Researcher: An isoleucine on a β-strand, with helices nearby, marks this site on the longin domain of the transport protein SEC22 from Yarrowia lipolytica.

The target is: LIMRASDGLPLSASVDDGQENLSEQKKQCKLVTQKLSANSADRASIESGNYVIHYLMKDGIVYYCISESSYPRKLAFSYLDELDREFQKSHGQEALKEGVRPYKFVEFDTFM

The starting nanobody is: EVQLVESGGGLVQPGGSLRLSCAASGFTFRNSLMSWVRQAPGKGLEWIGRINIRSITYYNPSLKSLVTISRDNSKNTLYLQMNSLRAEDTATYYCARALLIIDTEDPIFLIWGQGTTVTVSS

Predicted structure:
Amino acid sequence: LIMRASDGLPLSASVDDGQENLSEQKKQCKLVTQKLSANSADRASIESGNYVIHYLMKDGIVYYCISESSYPRKLAFSYLDELDREFQKSHGQEALKEGVRPYKFVEFDTFM
Amino acid sequence: EVQLVESGGGLVQPGGSLRLSCAASGFTFRNSLMSWVRQAPGKGLEWIGRINIRSITYYNPSLKSLVTISRDNSKNTLYLQMNSLRAEDTATYYCARALLIIDTEDPIFLIWGQGTTVTVSS
């Protein structure tokens, strides 16, 4: 899940997966984005029930990965670093413009 | 529409007791970490305590002897019991839904209630 940090606008999401049990955690990602600021850590892991929400915030974009508690955090952050590189390469400056609609970058979700 | 609605505030005499309620809707309350925070007139926010999904509580050390946090998951309701109230406990009391950052246990307060006002005066 990729969001614009300034307003929490969802920009792209992985093709689901159908993990319906993650609906609550996906809602929490939007709420977390609304609370992040320049003073917040660039990356962190957040406990949410039996799941962990991992985020990477960079250049006005927030990347999320939701995993089970047992999933190695190092792998989650490695995945987020890769998402950042690929998304910035393709869409970074366009995503920060006003008027971008939710999920405008749907073609990117095949990478995810 | 996620909502947290505090109630039970009002006027109480010094030495008295009061129980505040926070009714939750729009999210899975039983799976949520909940907190109480207060703000005295003209002052900043003061954290009172939190209760996790297993009903384990953590309190601000300066308030620990005065307060008890509990939850009733069947009613989606968070409670704050306050005893031996003093004039300095006059404040607006807020409930909040939070998450914790794993390594630091720093809270992220996702949703706040509107607050309920407690006045401790003769």

Modeller: Structures and binding effects here are all computed, not measured. Numbering runs sequentially along each chain, without an antibody scheme.

Researcher: What does S55→D/D103→E/L110→M do to the nanobody?

Modeller: In CDR3, D103 forms a salt bridge with target R73 and L110 rests against target L31; S55 in CDR2 has no stable contact. Predicted binding is essentially unchanged. The longer E103 keeps the bridge, reaches target A44 and hydrogen-bonds to target S45's backbone, while M110 adds target Q28, for no net benefit.

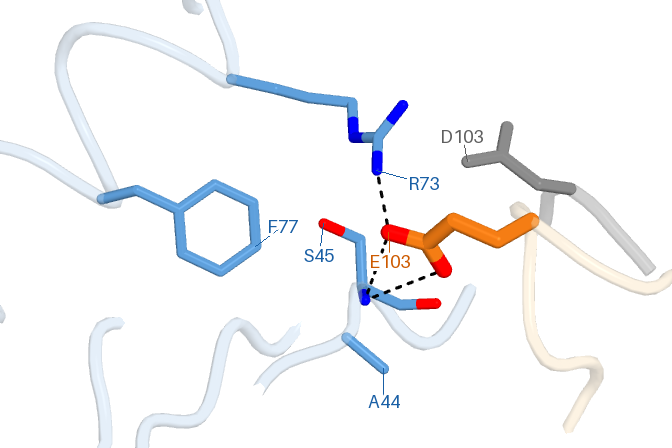
Binder D103→E near target A44, S45 and R73, with the old side chain gray, the new orange and target residues blue. Each close-up shows one of several predicted models, with close polar atoms joined by dashes; the text goes by what most predictions agree on, which may be fewer bonds.

Researcher: And I101→L?

Modeller: This CDR3 residue grazes the target strand at A44, S45 and I46. The variant is predicted to bind about equally well. Leucine, similarly sized and hydrophobic, sits just as loosely.

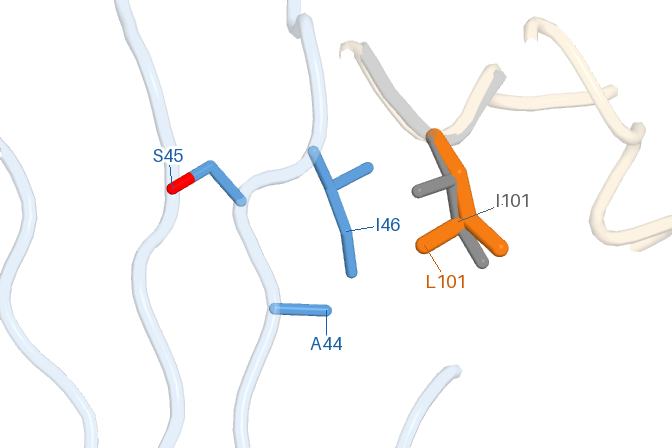
Binder I101→L beside target A44, S45 and I46.

Researcher: What about R97→Y/I101→Y/F109→D, all in CDR3?

Modeller: R97 salt-bridges target E24, I101 skims the strand and F109 brushes target K35. No real difference is expected. Y97 hydrogen-bonds to target Q28, and Y101 lies against target A44, I46 and Y55, perhaps offsetting the lost bridge. The starting design remains the parent.

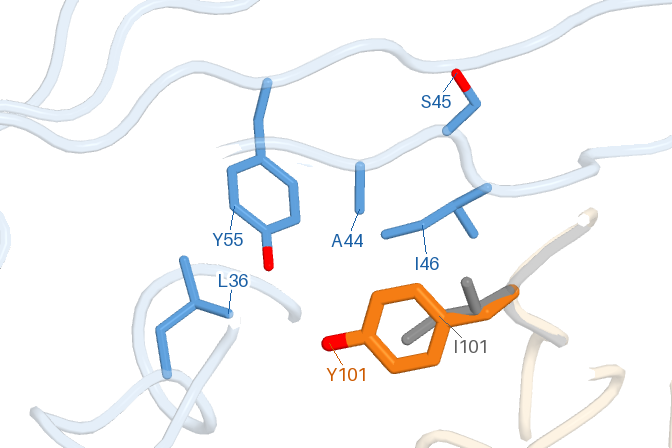
Binder I101→Y near target A44, I46 and Y55.

Researcher: How does Y58→D/D103→E/D106→E fare?

Modeller: D103 pairs with target R73, while Y58 in CDR2 and D106 in CDR3 lack lasting contacts. Predicted binding is slightly stronger, and this becomes the parent. E103 again adds target A44 and S45 to its bridge. Those contacts brought no net gain earlier, so the credit cannot go to E103 alone.

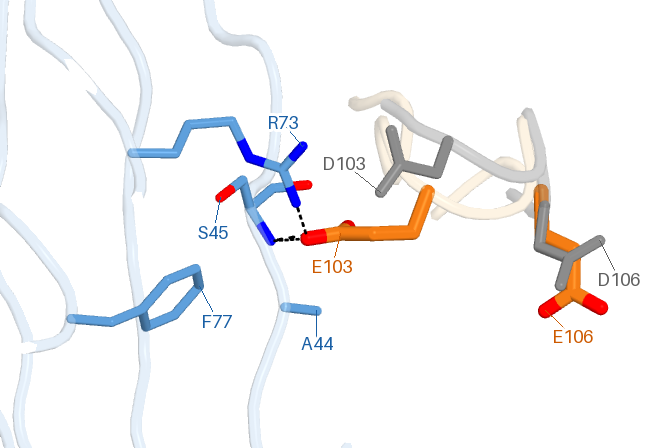
Binder D103→E/D106→E with target A44, S45 and R73.

Researcher: On that parent, what does S32→N/I56→S/R97→N do?

Modeller: Neither S32 in CDR1 nor I56 in CDR2 holds the target; R97 has its bridge to target E24. The variant is predicted to bind better and is carried forward. N32 hydrogen-bonds to target Q28, while S56 and N97 find no stable partner. The bridge seems dispensable, and N32's longer reach may contribute, though no change is isolated.

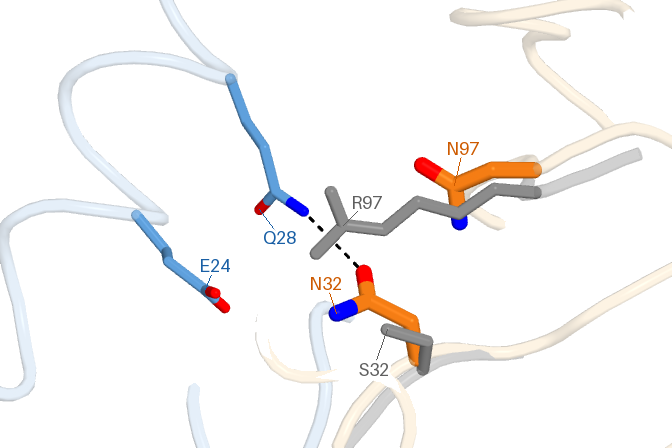
Binder S32→N/R97→N near target E24 and Q28.

Researcher: And I101→M/I102→Y/E103→Q?

Modeller: I101 sits loosely by the strand. I102 bonds backbone to backbone with target S45 and nestles against S45, E47 and V52; E103 engages target A44, S45 and R73. Predicted binding is far weaker. M101 meets target A44 and I46, but Y102 trades target V52 for R73, and neutral Q103 loses the salt bridge and hydrogen bond. Either disruption could be responsible.

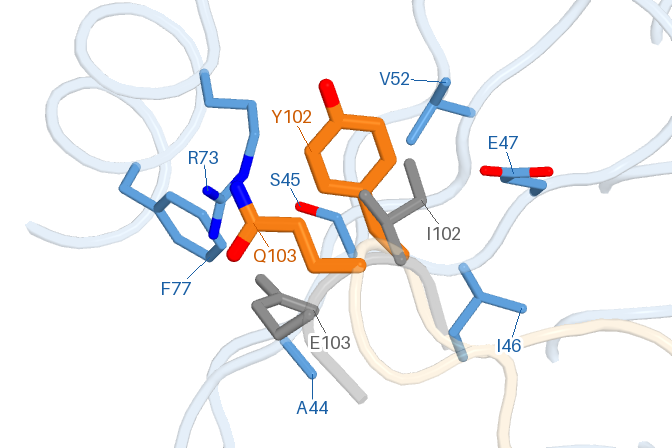
Binder I102→Y/E103→Q near target S45, E47, V52 and R73.

Researcher: What about I102→S alone?

Modeller: That replaces the side chain covering target S45, E47 and V52, and it is expected to hurt. Serine keeps the backbone bond and hydrogen-bonds to target E47 and R73, yet loses V52, while binder E103 releases target A44 and S45. Added polar bonds apparently cannot replace isoleucine's hydrophobic fit.

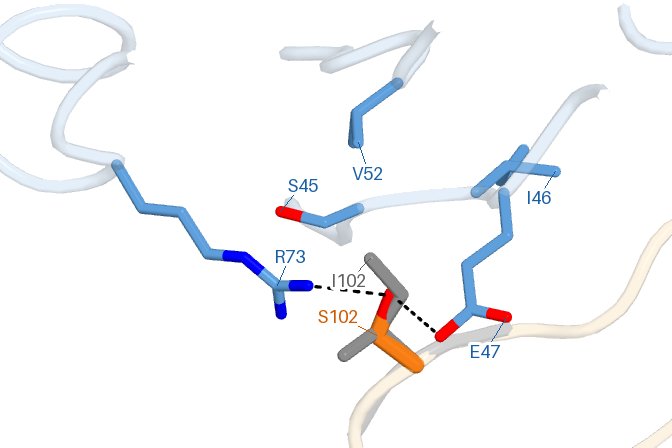
Binder I102→S with target S45, E47, V52 and R73.

Researcher: How about L100→H/I108→M/I111→F in CDR3?

Modeller: L100 pairs its backbone with target E47's, I108 contacts target K35 and I46, and I111 meets target L31. This variant is predicted to bind worse. Those contacts survive, and M108 adds target V32, but binder I102 slips off target V52 and E103 fits less closely against target R73. The cost may lie in these disturbed neighbours.

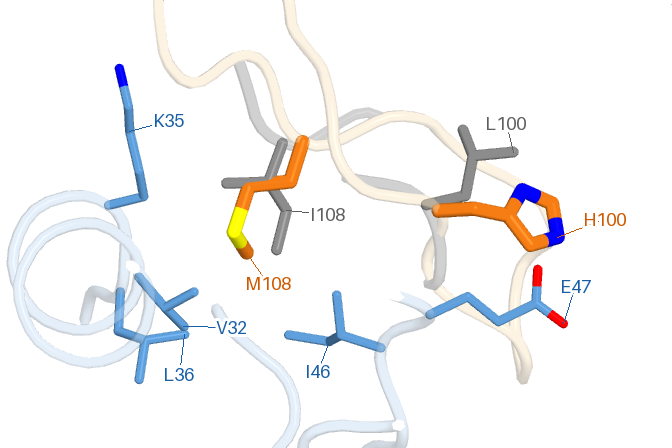
Binder L100→H/I108→M near target V32, K35, I46 and E47.

Researcher: And P107→E?

Modeller: P107, also in CDR3, makes no persistent target contact. The change is expected to help slightly and joins the parent. Glutamate makes none either, so contacts do not explain the gain.

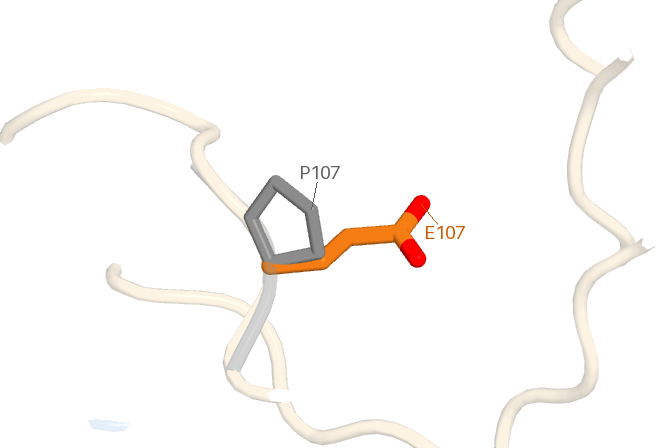
Binder P107→E, with no target residue near enough to draw.

Researcher: What happens with L99→Q?

Modeller: In CDR3, L99 lies against Q28 on the target's helix and I46 and S48 on its strand. Predicted binding is much weaker. Glutamine retains only I46, and new hydrogen bonds elsewhere fail to compensate. A polar amide probably suits this space between helix and strand poorly.

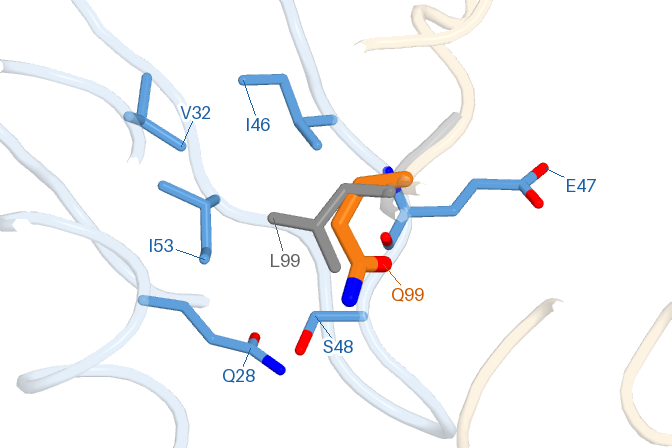
Binder L99→Q among target Q28, V32, I46 and S48.

Researcher: And N31→L/S56→T/L100→P?

Modeller: N31 in CDR1 grazes target G49, S56 has no firm partner, and L100 has its backbone bond to target E47. Together the changes are expected to hurt. Binder L31 gains a backbone bond to G49, which binder I53 no longer touches. P100 keeps the E47 bond, presumably through its carbonyl, though its rigid ring might strain the loop.

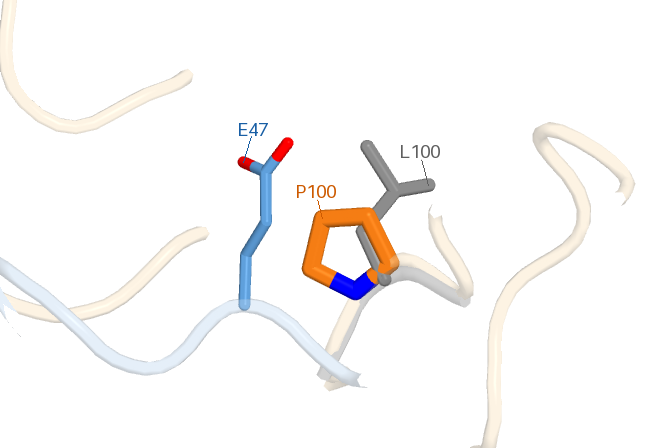
Binder L100→P beside target E47.

Researcher: What of T28→S/N31→V/L100→R?

Modeller: T28 in CDR1 bonds through its backbone to target E24, N31 skims target G49, and L100 pairs with target E47. The variant is predicted to bind slightly worse. S28 hydrogen-bonds to E24, V31 stays peripheral, and R100 adds a salt bridge with E47. These contacts leave the decline unexplained.

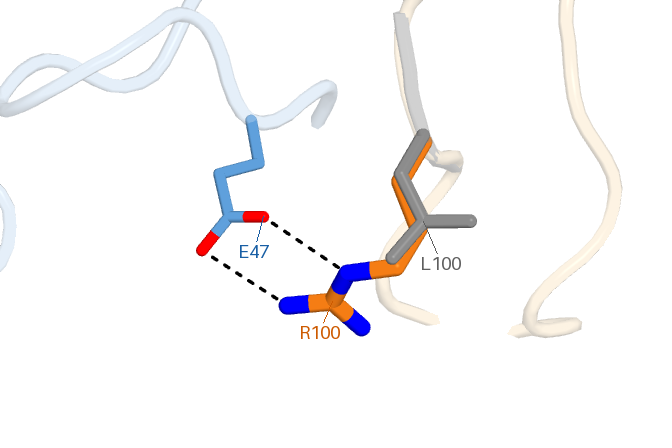
Binder L100→R beside target E47.

Researcher: How does N31→L/N32→S/L110→M compare?

Modeller: In this parent, N31 brushes target G49, N32 hydrogen-bonds to target E24 and Q28, and L110 leans on target Q28 and L31. Predicted binding holds about level. S32 loses those bonds, M110 keeps both partners, and binder L31 bonds to G49's backbone. Either the effects cancel or N32's bonds matter little.

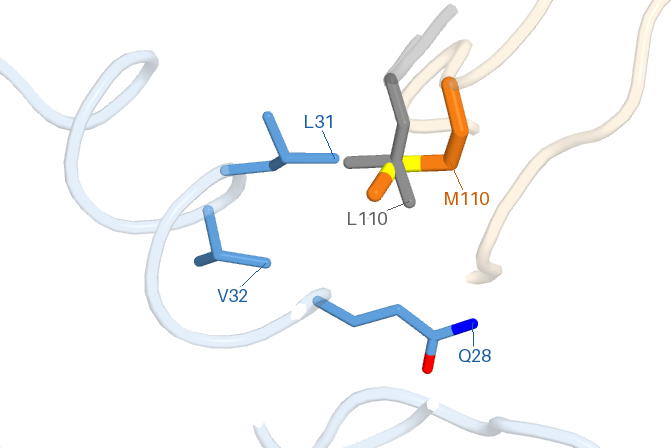
Binder L110→M near target Q28, L31 and V32.

Researcher: And T28→H?

Modeller: T28 has its backbone bond to target E24. The change is expected to be roughly neutral. Histidine keeps that bond and rests against E24, and binder N31 gains a backbone bond to target G49. Binder E103 loses its salt bridge with target R73, so gains and losses may balance.

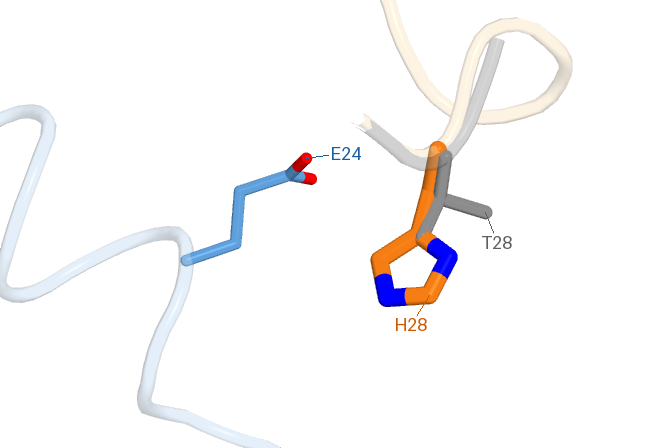
Binder T28→H beside target E24.

Researcher: What about L100→Q/I102→H/I111→L?

Modeller: L100 and I102 pair with the target strand, I102 also covers target V52, and I111 now only grazes target L31. This variant is predicted to bind far worse. The strand pairing persists, but H102 loses V52 while hydrogen-bonding to target E47, and L111 has no stable contact. Binder I108 also leaves target I46, and N32 releases target Q28. Losing V52 fits the earlier replacements of I102, although the other changes may share the blame.

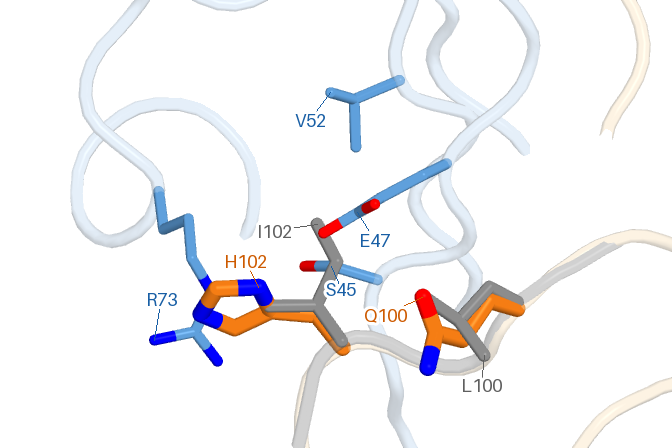
Binder L100→Q/I102→H near target S45, E47 and V52.

Researcher: Which design comes out best overall?

Modeller: The one carrying S32→N/I56→S/Y58→D/R97→N/D103→E/D106→E/P107→E. It is predicted to bind far better than the start, with moderate confidence in the modelled interface.

Its sequence is: EVQLVESGGGLVQPGGSLRLSCAASGFTFRNNLMSWVRQAPGKGLEWIGRINIRSSTDYNPSLKSLVTISRDNSKNTLYLQMNSLRAEDTATYYCANALLIIETEEEIFLIWGQGTTVTVSS

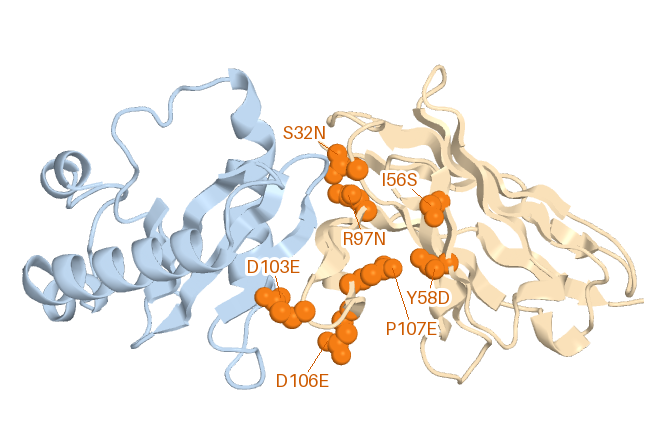
The final complex, with the target pale blue, the binder pale orange and side chains that differ from the start as orange spheres.

Researcher: So what does this target want from a binder?

Modeller: The predictions favor a CDR3 whose backbone at 100 and 102 pairs with target E47 and S45, supported by aliphatic side chains. The clearest cases are leucine at 99, between target Q28, I46 and S48, and isoleucine at 102, reaching target V52. Binder I108 and L110 extend that hydrophobic cover to target K35 and L31. Glutamate at 103 facing target R73, and asparagine at 32 facing target E24 and Q28, fit well, though their separate contributions are uncertain. Glutamate at 107 is slightly favored without direct contact.

The predictions argue against polar replacements at 99 or 102, even when hydrogen bonds appear. Rings at 102, a neutral amide at 103 and replacements for L100 also look best avoided, though that evidence comes only from combined changes.